# Side-chain changes at a nanobody–cupin interface

The target is a cupin from Amycolatopsis, possibly one domain of the protein: AAMSVGFARYGKGEKNPWKMTYDEALVITSGTFTVEGPSGSVTARAGEVIYLRSGTEVVYAADEDTELVYVTYPHWLAATESSVEAHRLGDFHEA

The starting binder is a 120-residue nanobody: DVQLVESGGGLVQPGGSLRLSCAASGDISSFVGLGWYRQAPGKQRELVATIIDNGDIVYADSVKGRFTISRDNAKNTVYLQMNSLRPEDTAVYYCNAIKELRLPQVKRYWGQGTLVTVSS

Co-folded model of the target and the binder:
């Protein structure tokens, strides 16, 4: 299995519920980003990192317009497609 | 605008083989995944096989060792070679492509499906 690395931009106020099927580091390069989890929330600004473990149910929340680098292990698509959580990706079920 | 067109379905006896093709066209340069799902009557759609943009391949456990996914980048076509077919492989097979929008958000694209029937 291999890691994935990518960039993302989020608009202020955007929230995205998710369930982790991979481990993830979020490196904040601009703005303020919060991950809400069952044990509470973690907020990071530019130069700070958020680490998320597989199995955690979260909400990604952009407190400001935010840019970040994500790093996942394994690749987020490979992990999610091979899991019971695949239905969370896009328009999974044809109507 | 993305189009996925499957072909190669049909009726085959148990133990037989089929090769499915999915030709992709349109704005396809940014797919992170391209592969196959299937749906049997009365069941939910399930993964069969997907090629990830980093070259990794994911197979459902039920098809490992029997099915092989491959891609011809020059033709923008993904193939599913299905060997040692069983009656439980009977389903409509759908080509599926995934674009990353902004994690965790993605866009999935689906073909119209091609029917595979495995029956003696």

Numbering is sequential along each chain, without an antibody scheme. The nanobody's CDR3 loop reaches target strand residues including Tyr10, Glu14, Asn16 and Tyr70, and the segment from Leu89 to Phe92. CDR1 and CDR2 meet the target between His75 and Ser82, a mostly helical stretch.

All structures and outcomes here are computed, not measured. Each trial changes binder residues in the template, the best design so far, which is replaced only when a variant outperforms it.

## The CDR3 stem and its neighbours

Trial 1 is Asp53Ser + Val106Ala + Arg108Ser. Asp53 in CDR2 grazes target His75, and Val106 packs against target Trp76 and Leu89. Arg108 forms a salt bridge with target Glu81, hydrogen-bonds to the Ala86 and Leu89 backbone, and rests on Asp91 and Phe92. Predicted affinity falls sharply. Ser53 still grazes His75, Ala106 hardly reaches its partners, and Ser108 keeps only the Leu89 bond. Shrinking two nearby side chains probably leaves this patch underfilled.

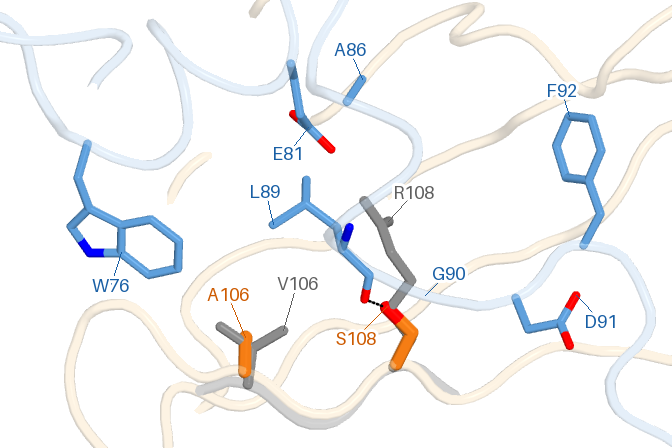
Arg108Ser and Val106Ala near target Trp76, Glu81 and Leu89, with old side chains gray, new ones orange and target residues blue. Dashes in these pictures mark polar contacts in a single prediction; the text counts only contacts that most of the models share.

Trial 2, Asp53Phe + Arg108Val, replaces the same light contact with target His75 and the arginine's polar network. It is predicted to be severely damaging, and no reliable binding mode emerges. Valine's side chain cannot hydrogen-bond, and phenylalanine may crowd CDR2; either could be responsible.

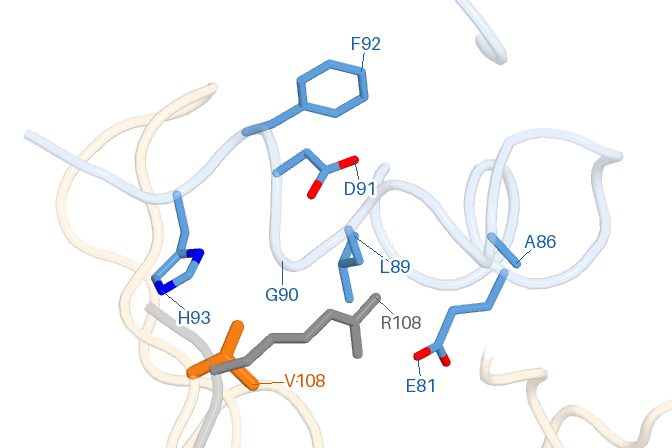
Arg108Val beside target Glu81, Leu89 and Asp91.

Trial 3 is Gln105Thr + Arg108His, pairing another replacement of Arg108 with a change to Gln105, which hydrogen-bonds to target Asn16. The modelled interaction gets stronger, and this variant becomes the template. Thr105 only brushes Asn16, while His108 retains the bond to the target Leu89 backbone. Binder Thr50 now hydrogen-bonds to target Glu81, but it also does so in trial 1. The contacts do not explain the gain, though the Glu81 salt bridge appears dispensable.

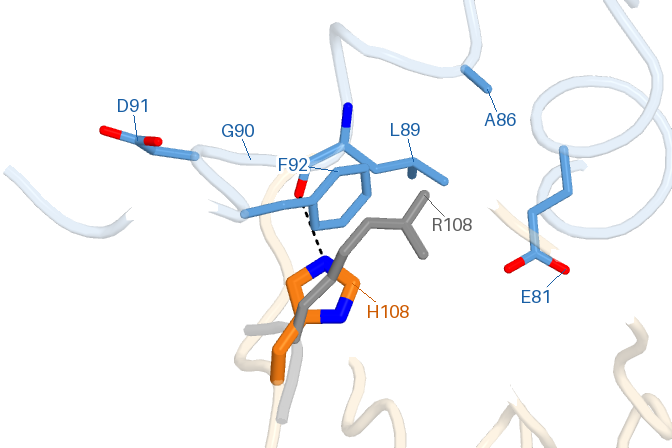
Arg108His near target Glu81, Leu89 and Phe92.

## The CDR3 tip and CDR2

Trial 4, Glu100Leu + Arg102Ser + Pro104Val, alters the tip of CDR3. Glu100 hydrogen-bonds to target Tyr70 and touches Trp76. Arg102 lies along target Ala8 to Tyr10 and pairs with Glu14, while Pro104 sits against target Trp18 and Tyr60. The variant is far inferior by the score and cannot be placed with confidence. Removing two polar anchors and a loop-stiffening proline is a plausible cause.

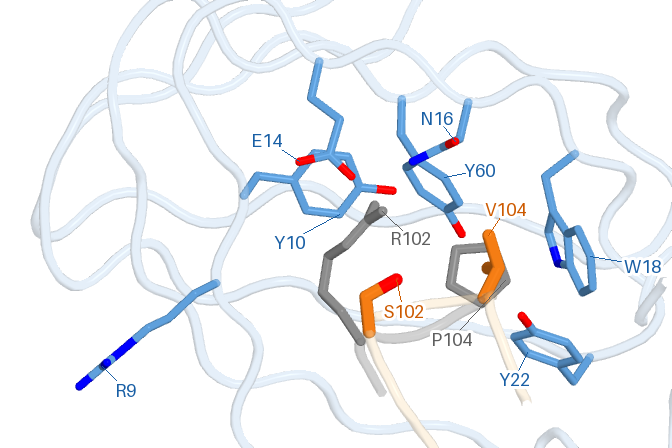
Pro104Val and Arg102Ser near target Glu14, Trp18 and Tyr60.

In trial 5, Ile98Arg + Arg102Leu + Val106Tyr, the old residues contact target Leu77, the Glu14 region, and Trp76 with Leu89, respectively. The changes are predicted to destabilize the complex greatly, leaving its geometry uncertain. Likely liabilities are a charge beside Leu77, a lost salt bridge and an oversized ring at 106.

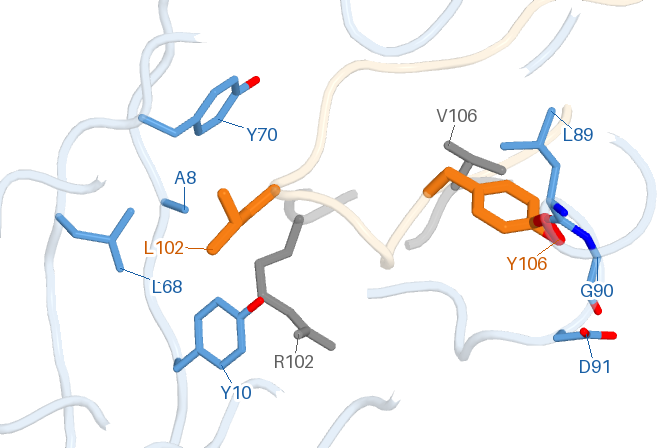
Arg102Leu and Val106Tyr with target Tyr10, Tyr70 and Leu89.

Trial 6 makes Asn54Leu + Val58Phe in CDR2, where Asn54 rests on target His75 and Val58 on target Ala78, Glu81 and Ser82. The modelled interaction gets much weaker, with no dependable arrangement of the chains. Phenylalanine may not fit against the helix, or position 54 may need its amide.

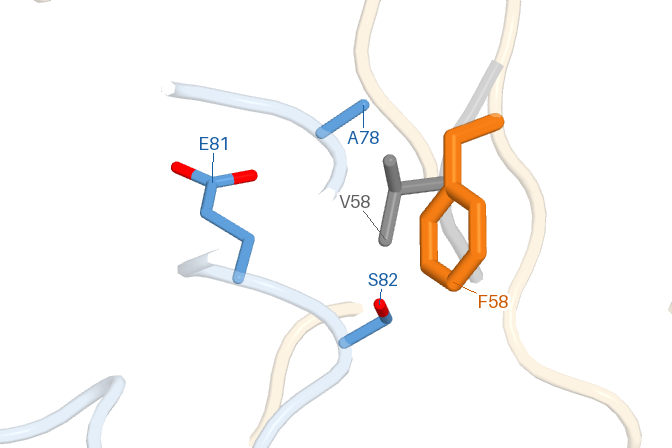
Val58Phe beside target Ala78, Glu81 and Ser82.

Trial 7 is Gly33Lys + Asn54Met + Arg102His. Gly33 in CDR1 lies just within reach of target Leu77, Asn54 meets target His75, and Arg102 pairs with target Glu14. Predicted affinity falls steeply, and the binder's position is unresolved. Lysine may lack room, and histidine, shorter and mostly neutral, is probably a poor substitute in the salt bridge.

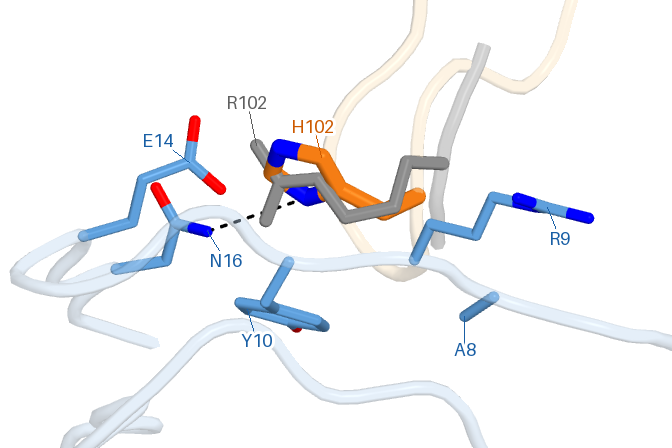
Arg102His near target Arg9, Tyr10 and Glu14.

Trial 8, Pro104Asp + His108Phe, changes the proline against target Trp18 and Tyr60 and the histidine bonded to the target Leu89 backbone. The pair is predicted to be highly damaging and yields no trustworthy complex. A carboxylate likely suits the aromatic patch poorly, and phenylalanine lacks histidine's hydrogen-bonding nitrogens.

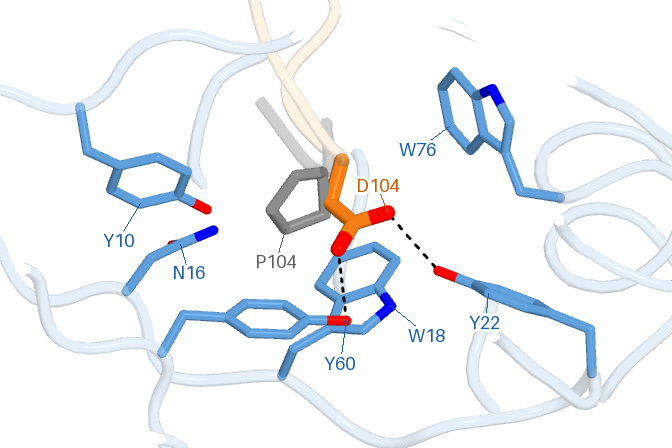
Pro104Asp among target Trp18, Tyr22 and Tyr60.

## Around target His75 and Trp76

Trial 9 is Asp53Ser + Leu103His. In this template Asp53 hydrogen-bonds to target His75. Leu103 packs against target Tyr70 and Trp76 and bonds through its backbone to Tyr10. Predicted affinity rises, and both changes are carried forward. Ser53 makes only slight contact with His75, whereas His103 keeps the leucine's contacts and adds a hydrogen bond to target Glu24. A ring that both packs among aromatics and satisfies a carboxylate probably accounts for the gain, although the two changes are not tested separately.

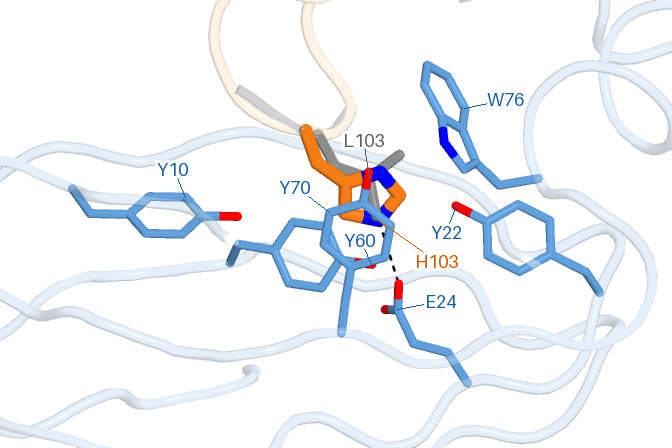
Leu103His among target Glu24, Tyr70 and Trp76.

Trial 10 combines Phe31Tyr + Ile52Ala + Thr105Asn. Phe31 in CDR1 has no persistent target contact, Ile52 packs against target His75, Leu77 and Ala78, and Thr105 brushes target Asn16. The combination is predicted to be advantageous and becomes the template. Tyr31 also lacks a steady partner, and Ala52 touches only His75. Asn105 hydrogen-bonds to Asn16 and packs on target Phe92. Binder Ser53 and Asn54 gain bonds to His75 and the target Ala2 backbone, respectively. The smaller alanine may let CDR2 settle closer, but the amide at 105 could contribute as much.

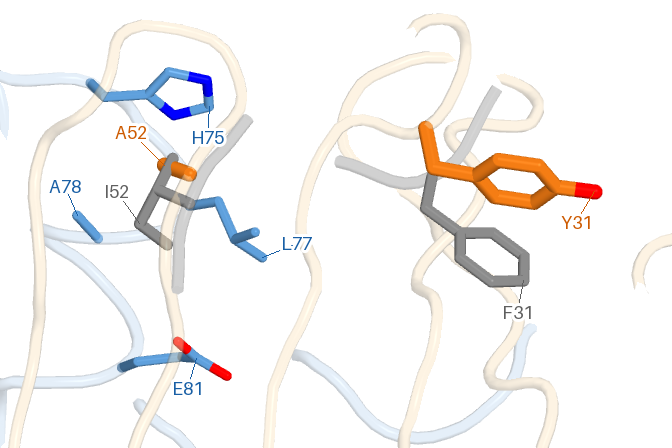
Ile52Ala and Phe31Tyr with target His75, Leu77 and Ala78.

Trial 11 is Asn54Thr + Lys107Asn. Asn54 now hydrogen-bonds to the backbone of target Ala2 and Met3 and rests on His75, while Lys107 skims target Asp91. By the score, the variant is markedly inferior. Asn107 gains a bond to the target Phe92 backbone, but Thr54 keeps only the His75 packing, and binder Asp56 loses its bond to the His75 backbone. Threonine probably cannot reproduce the amide's grip on the target's N-terminus.

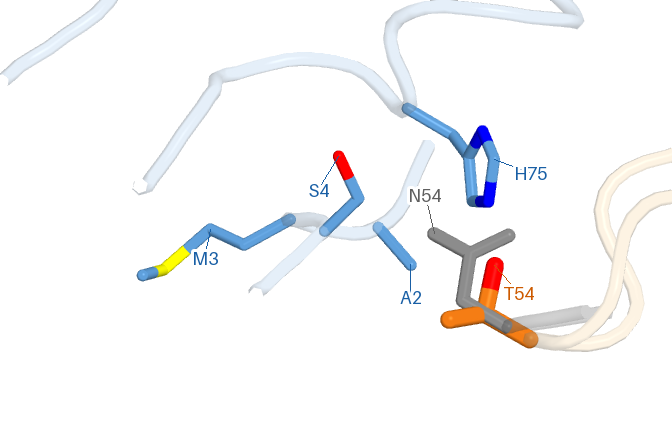
Asn54Thr near target Ala2, Met3 and His75.

Trial 12, Gly33Tyr + His108Lys, replaces the glycine near target Leu77 and the histidine, which now hydrogen-bonds to both target Leu89 and Asp91. The modelled interaction gets far weaker, and no placement is convincing. As in trial 7, a large residue at 33 may not fit; flexible lysine may also seat less well than histidine.

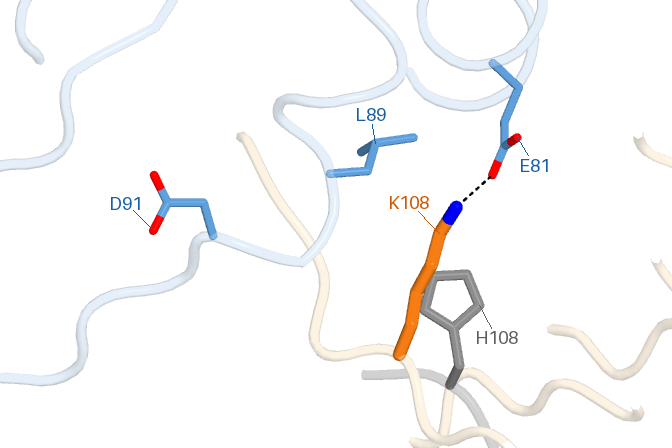
His108Lys beside target Glu81, Leu89 and Asp91.

## The strand face and adjoining helix

Trial 13 is Arg102Ile + His103Phe. Arg102 pairs with target Glu14, hydrogen-bonds to Asn16 and touches Tyr10 and Phe92. His103 bonds to target Glu24 and Tyr10 and packs against Tyr70 and Trp76. A large fall in affinity is predicted, without a well-defined complex. Neither new side chain can serve the target's glutamates, which suggests that hydrophobic bulk is not enough.

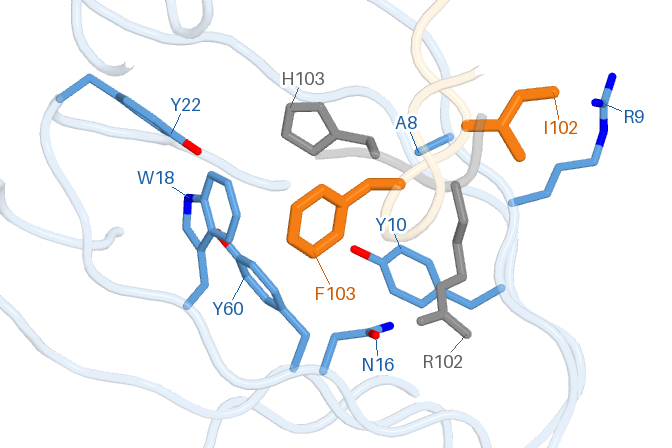
His103Phe and Arg102Ile near target Tyr10, Asn16 and Trp18.

Trial 14 makes Val32Thr + Ile98Leu, at residues that pack against target Trp76 and Leu77, respectively. These changes are predicted to destabilize the complex substantially. Both contacts persist, and binder Thr50 merely loses its packing on target Glu81. The contacts offer little explanation, though added polarity or altered branching may matter.

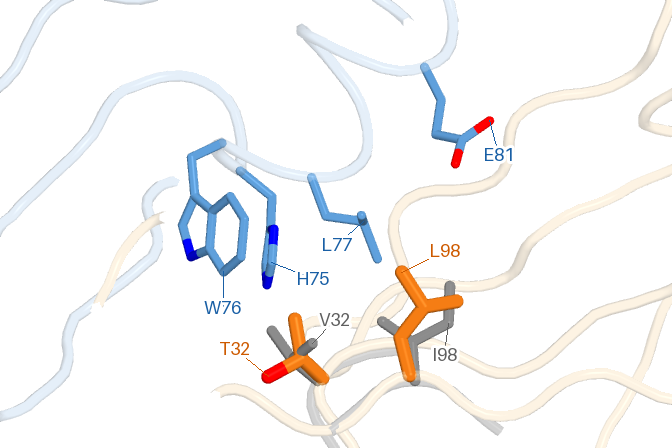
Val32Thr and Ile98Leu with target Trp76 and Leu77.

Trial 15, His103Leu + His108Arg, restores two starting residues in place of the histidines bonded to target Glu24 and Leu89. Predicted affinity falls a long way, and the binder shifts. Arg108 regains the salt bridge with target Glu81, but Leu103 makes only glancing contacts. Binder Leu101 moves onto target Tyr70 and Trp76, while binder Glu100 and Asp56 lose their bonds to target Tyr70 and His75. The histidines probably help hold the loop in register.

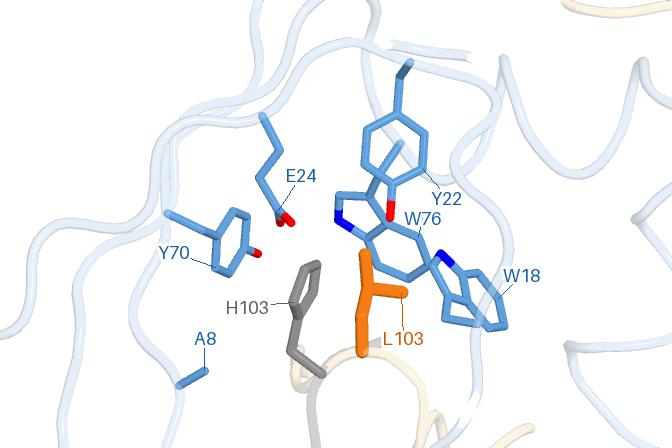
His103Leu near target Tyr22, Glu24 and Trp76.

Trial 16, Arg102Asn + His103Ser, again changes the partners of target Glu14 and Glu24. The result is far inferior by the score, with no credible docking. Both replacements are polar but shorter, and likely fail to reach the glutamates or cover the aromatic surface.

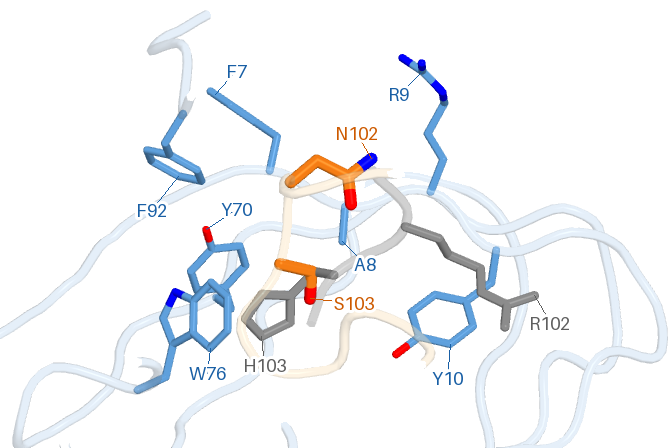
His103Ser and Arg102Asn near target Tyr10, Tyr70 and Trp76.

## What the predictions favor

The best design comes from trial 10 and carries Phe31Tyr + Ile52Ala + Asp53Ser + Leu103His + Gln105Asn + Arg108His. Its interface is confidently modelled and far superior to the start by the score.

Its sequence is: DVQLVESGGGLVQPGGSLRLSCAASGDISSYVGLGWYRQAPGKQRELVATIASNGDIVYADSVKGRFTISRDNAKNTVYLQMNSLRPEDTAVYYCNAIKELRHPNVKHYWGQGTLVTVSS

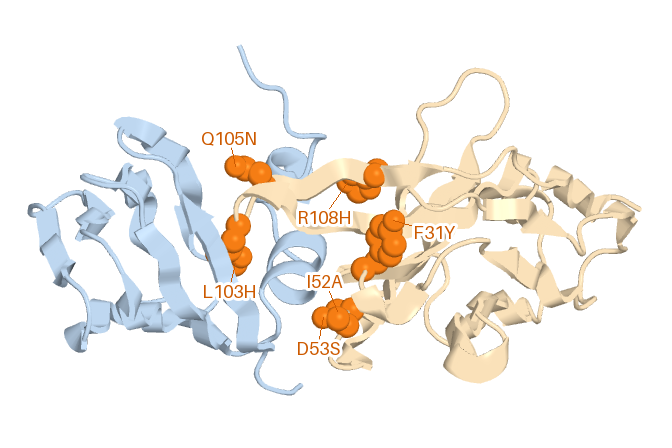
The final complex, with the target pale blue, the binder pale orange and side chains that differ from the start as orange spheres.

Because changes come in groups, individual preferences remain inferences. The predictions favor a CDR3 that combines packing with well-placed polar groups: Glu100 for target Tyr70, Arg102 for target Glu14, His103 for target Glu24, Asn105 for target Asn16, and His108 for the target Leu89 backbone. Compact hydrophobic residues at binder positions 32, 98, 104 and 106 cover target Trp76, Leu77, Trp18 and Leu89. In CDR2, small Ala52 and Ser53 sit beside target His75, while Asn54 and Asp56 bond to the target's N-terminal backbone.

The predictions disfavor bulk at binder positions 33 and 58, loss of Arg102, Pro104 or Asn54, and purely hydrophobic replacements for either histidine.